Interviewer: What surface does the binder cover?

Designer: A patch of strands and loops, mixing hydrophobic and polar side chains, on the type IV pilus assembly protein PilZ from Gammaproteobacteria. The binder is a nanobody. All structures and effects here are model predictions, untested by experiment.

Interviewer: The target sequence is MSTSNDKRIHPRLIHRAPVLVVIPDSGKTERLQMQDFSSGGVFINCLNDTLPQIGDEIQIQTLEIEDAPVLDVKVVRVIPQKGFAVEFM

The starting nanobody, numbered sequentially along its chain, is QVQLQESGGGLVQAGGSLRLSCTASGRTSSTKVMGWFRQAPGKDREFVAAIFLLLLISDNAGSVKGRFTISRDNAKNTVYLQMNSLKPEDTAVYYCAASRSFSMYDEEDYVYWGQGTQVTVSS

The two are predicted to dock like this:
């Protein structure tokens, strides 16, 4: 178990890889790029005019490997004209 | 409960290679990260490499970058540590470990541990 004052520094790892993003409400599927990974989540590049909103629960699947698991994630940060970050559930 | 079993350790000459394997069994669905730590005699256990099981994201300790590669086989619940260009200072007991958190580097976040496998690199 980590310390009660968890001030550990976790590096941000560049991870540029294709990812399938599935929006459950509409069933819409997008091929996007993961940009980086840090503790608990990934940032996904997206230049679309409409981005998911903070709190949305969506699905992602890396396209790096055959038959990768579909992962449930929550949108935790949105940066217009750049993309959004998701946290694993 | 998750059980981890290492294999592949042994004696090798400097400049040589070994591949360590770690197979996970039991209730593995909550495991997020698997990694390798090592402990040389008289030293603290140290991080070597880890891989995030849900995506192919991995990292290595600086001292082994370019020489060691961590990878996984989803079908076998197995991670591998390919160790190339081995040096006598790589001599240690290598431990496989697994974490339910998304942190890769901190030993205290790893809750499941294997028994260790000895790697000895002769000069």

What does the nanobody's CDR3 edit Tyr105→Gln do to affinity?

Designer: The start has no reliable pose, so Tyr105's partners are unknown. The edit is predicted to reduce affinity. The mutant has no reliable pose either, so contacts offer no explanation. The start remains the current lead.

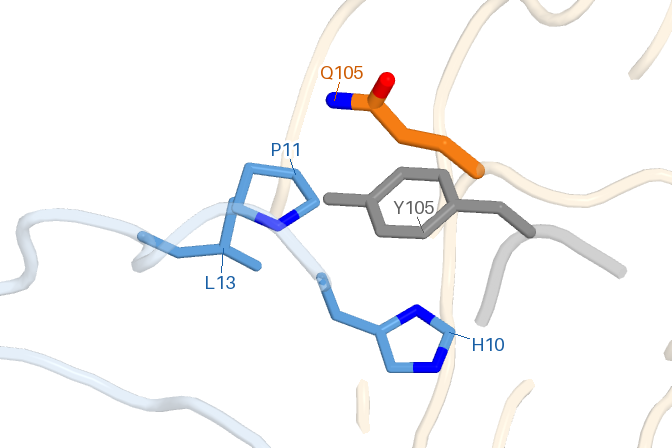
Tyr105→Gln near target His10, Pro11 and Leu13, with old side chains gray, new ones orange and target residues blue. These views use one predicted model apiece and draw its polar contacts as dashes; the description keeps to bonds found in a majority of the models.

Interviewer: Do Leu55→Trp in CDR2 and Asp106→Glu in CDR3 favour complex formation?

Designer: Neither old residue has known contacts. Formation is predicted to be favoured, and this becomes the current lead. Trp55 packs against target Met34, Ile60, Gln61, Thr62 and Leu71 and hydrogen-bonds to Pro69's backbone, while Glu106 meets target Arg8. The broad indole may anchor the loop, though either edit could contribute.

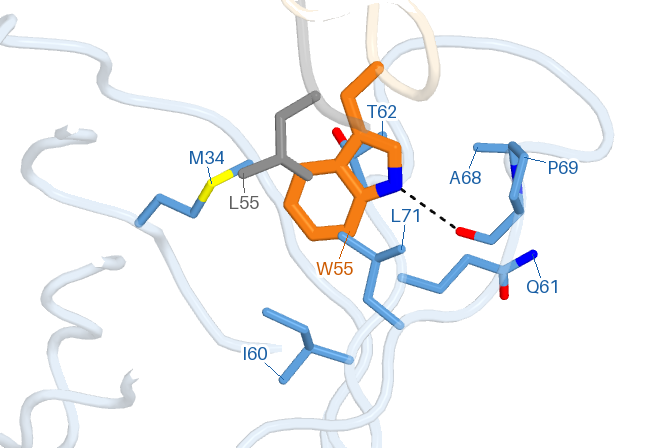
Leu55→Trp with target Met34, Ile60, Thr62, Pro69 and Leu71.

Interviewer: Are Leu54→Pro and Tyr105→Trp harmful or helpful?

Designer: Leu54, in CDR2, rests on target Pro69, and Tyr105 on target Pro11. The pair is predicted to help greatly, and both carry forward. Pro54 adds target Leu71, and Trp105 adds Ser38 and Ser39. Proline may stiffen CDR2 while the larger ring covers more surface, but their shares can't be separated.

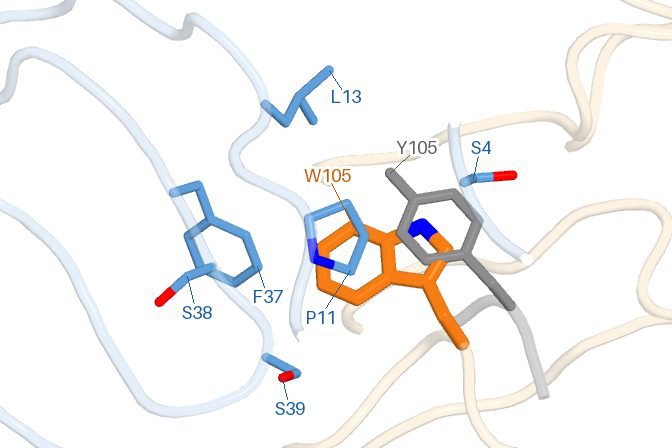
Tyr105→Trp with target Pro11, Ser38 and Ser39.

Interviewer: What affinity change is expected for Trp105→Val?

Designer: Trp105 spans target Pro11, Ser38 and Ser39. A decrease is expected. Valine keeps only Pro11, and the pose shifts, with binder Trp55 gaining target Phe37 and binder Met104 losing it. Valine seems too short to bridge this patch.

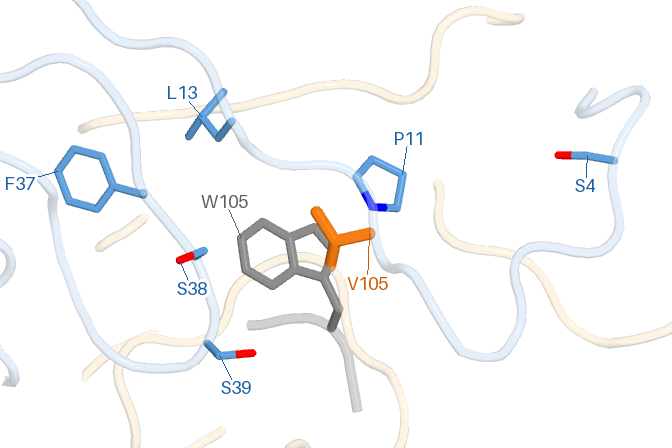
Trp105→Val with target Pro11, Ser38 and Ser39.

Interviewer: How would you classify Trp55→Tyr with Asp59→Gly?

Designer: Trp55 sits against target Met34, Ile60, Gln61, Thr62 and Leu71, and Asp59, also in CDR2, against target Leu13. The mutant is strongly affinity-reducing in the model. Tyr55 hydrogen-bonds to the backbone of target Ile60, Thr62 and Pro69 but loses Met34. Gly59 has no steady partner, and binder Trp105 loses Ser38. The new hydrogen bonds apparently can't repay the lost packing.

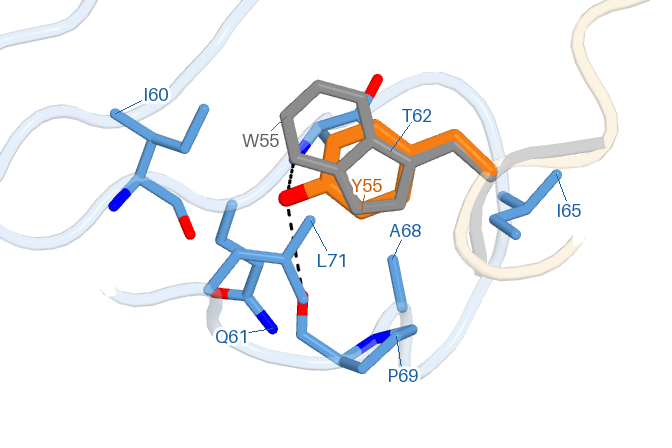
Trp55→Tyr with target Ile60, Thr62, Pro69 and Leu71.

Interviewer: Is the complex favoured or disfavoured by Leu56→Arg?

Designer: This CDR2 leucine only grazes target Ile65. Formation is predicted to be roughly unaffected, so the current lead stays. Arginine grazes Ile65 too, though binder Met104 loses target Phe37. The position probably lies at the rim, where a charge can stay solvated.

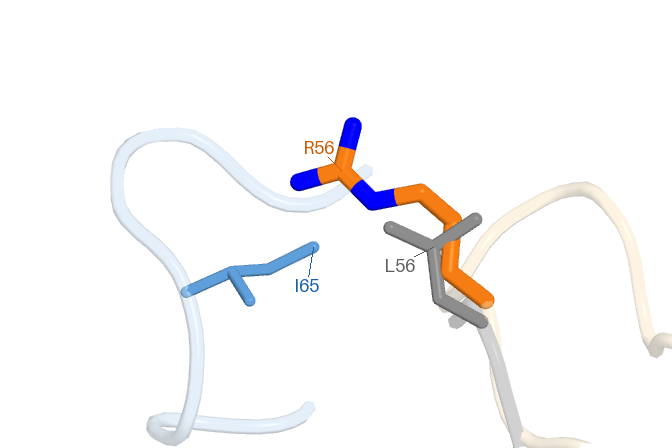
Leu56→Arg with target Ile65.

Interviewer: Do Phe52→Ile and Ser103→Asn help or harm?

Designer: Phe52, in CDR2, nestles against target Phe37, Leu71 and Phe88, while Ser103, in CDR3, brushes target Ser39. The pair is predicted to be very harmful, leaving no reliable pose. Losing a ring from that hydrophobic cluster is a plausible cause, but Asn103 may contribute.

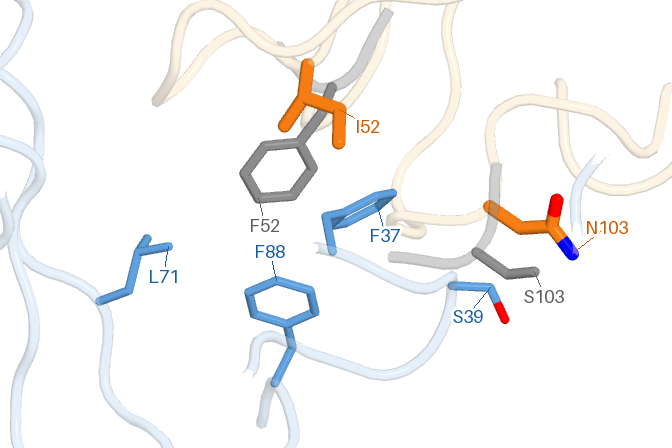
Phe52→Ile and Ser103→Asn with target Phe37, Ser39, Leu71 and Phe88.

Interviewer: What should we expect from Ile57→Tyr and Ser58→Leu in CDR2?

Designer: Ile57 lies on target His15 and Phe37, and Ser58 skims target Leu13. Predicted affinity decreases. Tyr57 keeps its partners and hydrogen-bonds to target His15, Thr62 and Glu64, while Leu58 still only skims Leu13. The pose shifts and binder Met104 loses Phe37, so the added bulk may be displacing the nanobody.

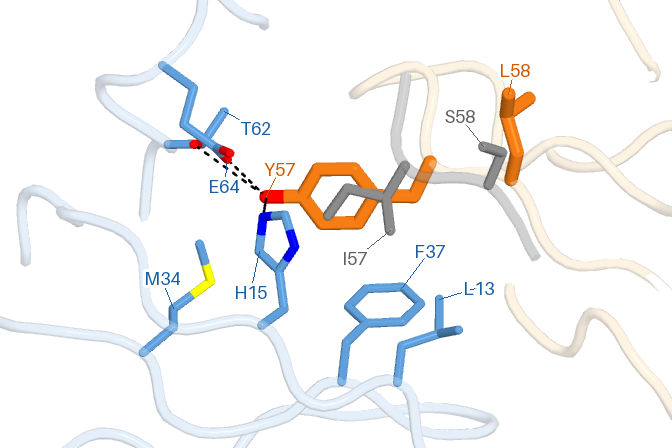
Ile57→Tyr and Ser58→Leu with target Leu13, His15, Phe37, Thr62 and Glu64.

Interviewer: Where do Ile57→Asn and Phe102→Gly fall?

Designer: Ile57 contacts target His15 and Phe37, and Phe102, in CDR3, contacts target Phe88. The mutant is computed to be strongly affinity-reducing, with no dependable pose. Each edit removes hydrophobic surface facing an aromatic ring, so either could be responsible.

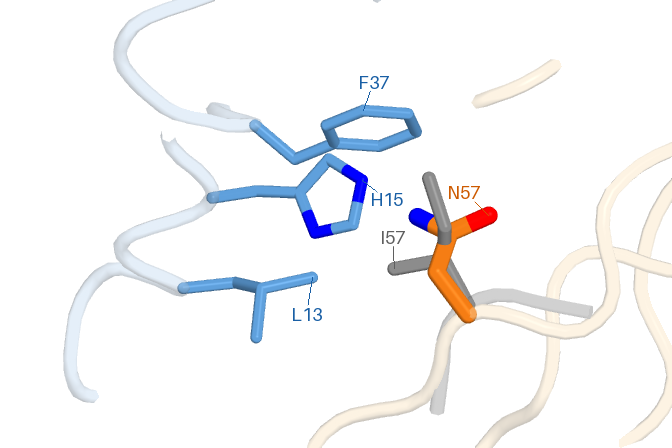
Ile57→Asn with target Leu13, His15 and Phe37.

Interviewer: Do Pro54→Arg and Phe102→Tyr favour binding?

Designer: Pro54 touches target Pro69 and Leu71, and Phe102 touches Phe88. Binding is predicted to be heavily disfavoured, and no clear pose emerges. A charge and a hydroxyl may both suit these nonpolar partners poorly.

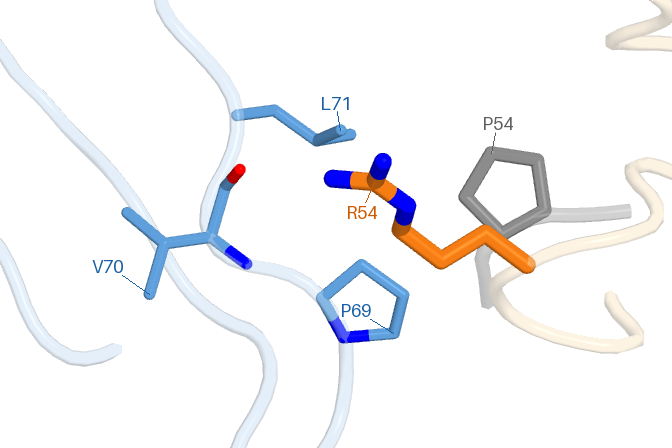
Pro54→Arg, overlaid on the current lead's pose, with target Pro69, Val70 and Leu71.

Interviewer: Are Phe52→Asn and Trp55→Leu helpful or harmful?

Designer: Phe52 covers target Phe37, Leu71 and Phe88, and Trp55 reaches from target Met34 to Leu71. The model finds the pair very harmful and can't place the nanobody with confidence. Removing both rings probably hollows out the hydrophobic core of the interface.

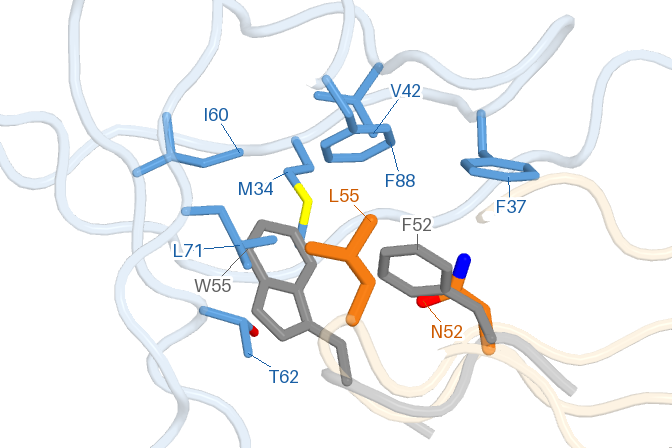
Phe52→Asn and Trp55→Leu with target Met34, Phe37, Leu71 and Phe88.

Interviewer: How is affinity expected to move with Phe52→Trp and Trp105→Phe?

Designer: Phe52 meets target Phe37, Leu71 and Phe88, and Trp105 meets Pro11, Ser38 and Ser39. It is expected to fall. Trp52 keeps all its partners, whereas Phe105 hardly reaches Pro11. That points toward position 105, without clearing the other edit.

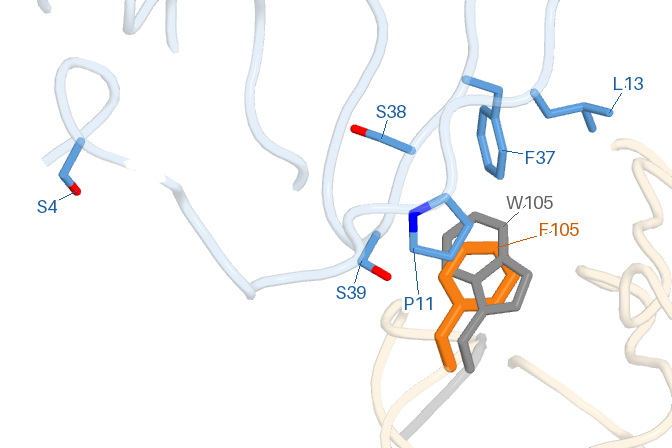
Trp105→Phe with target Pro11, Ser38 and Ser39.

Interviewer: How do you class Phe52→Asn with Trp105→Tyr?

Designer: These replace the same rings, on the target's Phe37 cluster and Pro11 patch. The prediction is strongly affinity-reducing, without a reliable pose. An amide probably fits poorly among hydrophobic side chains, and tyrosine offers less surface than tryptophan.

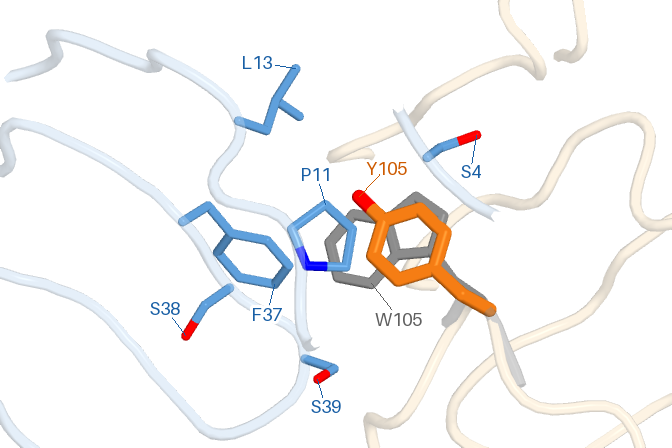
Trp105→Tyr, overlaid on the current lead's pose, with target Pro11, Ser38 and Ser39.

Interviewer: Is formation favoured by Ile57→Asn with Trp105→Val?

Designer: Ile57 leans on target His15 and Phe37, and Trp105 on Pro11, Ser38 and Ser39. Formation is strongly disfavoured in the model, and the pose becomes uncertain. Val105 alone keeps a pose and costs less, suggesting that polar Asn57 adds damage of its own.

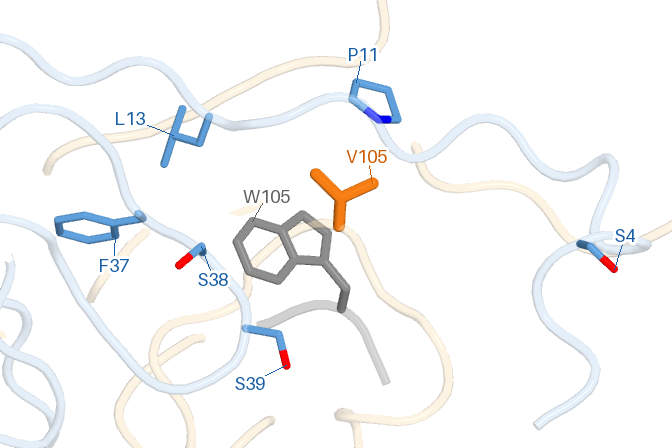
Trp105→Val with target Pro11, Ser38 and Ser39.

Interviewer: Do Ile57→Gly and Glu106→Lys harm or help?

Designer: Ile57 packs against target His15 and Phe37, while Glu106 now just brushes target Arg8 and Ile9. They are predicted to do great harm, leaving no trustworthy pose. Glycine gives up the side chain, and lysine might repel Arg8.

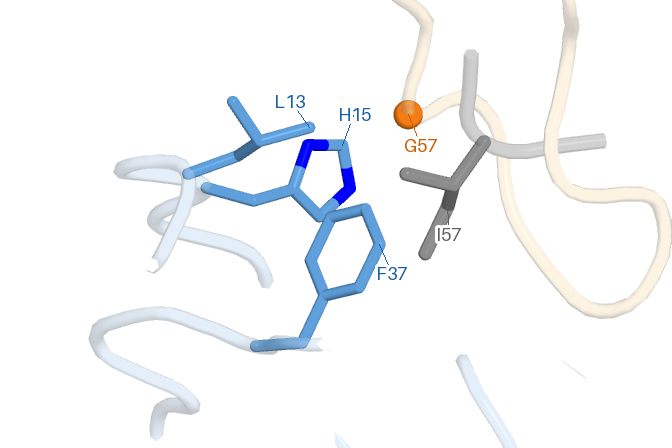
Ile57→Gly with target Leu13, His15 and Phe37.

Interviewer: What change is expected from Trp55→Leu alone?

Designer: Trp55 contacts target Met34, Ile60, Gln61, Thr62 and Leu71, and bonds to Pro69's backbone. A large decrease in affinity is expected. Leucine picks up target Phe88 but loses Ile60, Gln61 and the hydrogen bond. As the pose shifts, binder Phe102 gains Met89, but binder Phe52 loses Leu71 and Trp105 loses Ser38. The indole seems to position both loops.

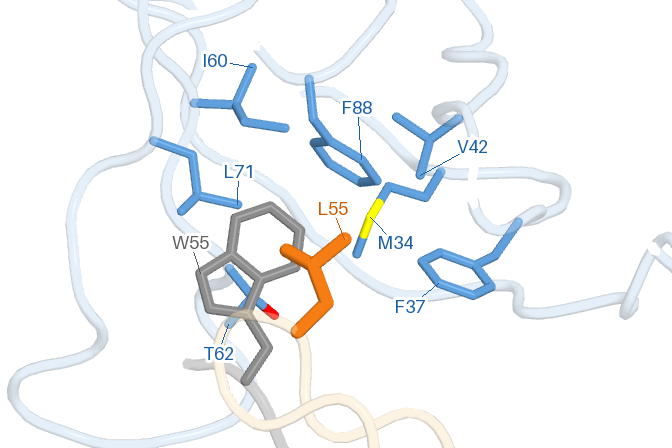
Trp55→Leu with target Met34, Ile60, Thr62, Leu71 and Phe88.

Interviewer: How would you classify Ile57→Val?

Designer: Ile57 rests on target His15 and Phe37. The edit is predicted to enhance affinity, giving a new current lead. Valine keeps both partners, binder Trp55 gains target Phe37 and Phe88, and binder Ser103 hydrogen-bonds to target Ser39. Trimming one carbon may let the nanobody settle closer while preserving hydrophobic contact.

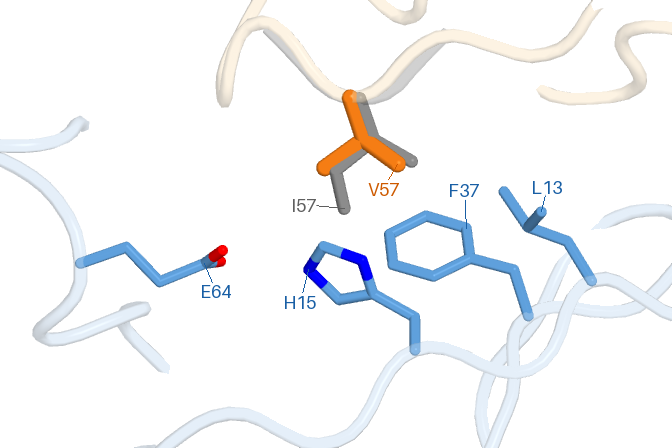
Ile57→Val with target Leu13, His15, Phe37 and Glu64.

Interviewer: On that lead, do Trp55→Leu and Trp105→Tyr favour the complex?

Designer: Trp55 has its widened contacts, and Trp105 now lies on target Pro11, Leu13 and Ser38. The complex is predicted to be strongly disfavoured. Leu55 again misses Ile60, Gln61 and the Pro69 bond, and Tyr105 touches only target His10 and Pro11. The pose shifts, and binder Ser103 loses its hydrogen bond. Val57 apparently can't compensate for the smaller side chains.

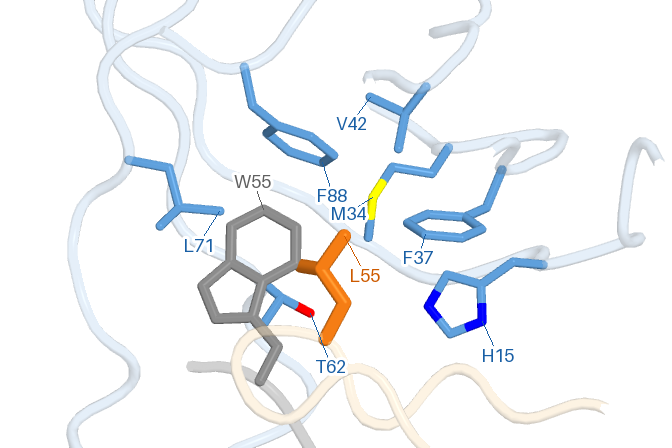
Trp55→Leu with target Met34, Phe37, Thr62, Leu71 and Phe88.

Interviewer: Is Phe102→His harmful or helpful?

Designer: Phe102 sits against target Phe88. The edit is predicted to be harmful. Histidine keeps that contact, so the contacts don't explain the loss, though its more polar ring may pair less well with phenylalanine.

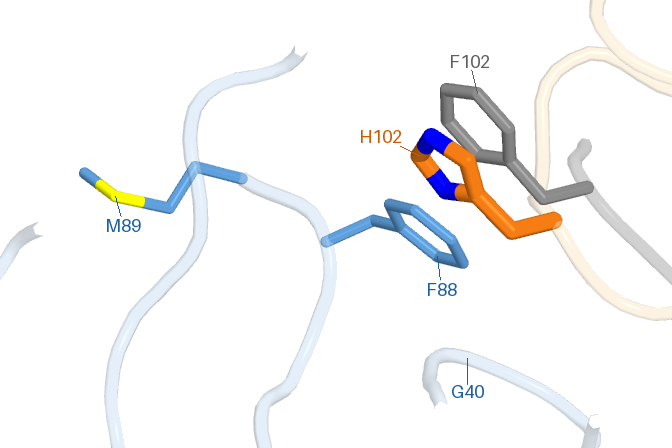
Phe102→His with target Gly40, Phe88 and Met89.

Interviewer: Which design comes out best overall?

Designer: The one carrying Leu54→Pro, Leu55→Trp, Ile57→Val, Tyr105→Trp and Asp106→Glu. It has a confidently modelled interface and is predicted to bind far better than the start. Its sequence is QVQLQESGGGLVQAGGSLRLSCTASGRTSSTKVMGWFRQAPGKDREFVAAIFLPWLVSDNAGSVKGRFTISRDNAKNTVYLQMNSLKPEDTAVYYCAASRSFSMWEEEDYVYWGQGTQVTVSS

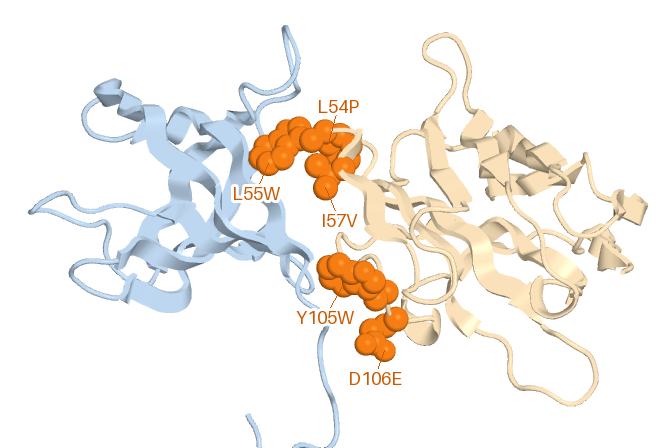
The final complex, with the target pale blue, the binder pale orange and side chains that differ from the start as orange spheres.

Interviewer: What does this target want from a binder?

Designer: The predictions favour aromatic packing on the target's Met34, Phe37, Leu71 and Phe88. Binder Trp55 is central, combining broad contact with a hydrogen bond to target Pro69's backbone, and is supported by phenylalanines at 52 and 102 and proline at 54. Position 57 suits a small hydrophobic side chain against target His15 and Phe37. Position 105 suits tryptophan across target Pro11, Leu13 and Ser38. Binder Asp59 on target Leu13 and Ser103 on Ser39 complete the interface, while position 56 tolerates arginine.

The predictions argue against shrinking either tryptophan, putting polar groups on the hydrophobic cluster, or trading a snug fit for extra hydrogen bonds. The evidence is firmest at binder positions 55, 57, 102 and 105, where single edits isolate the effect.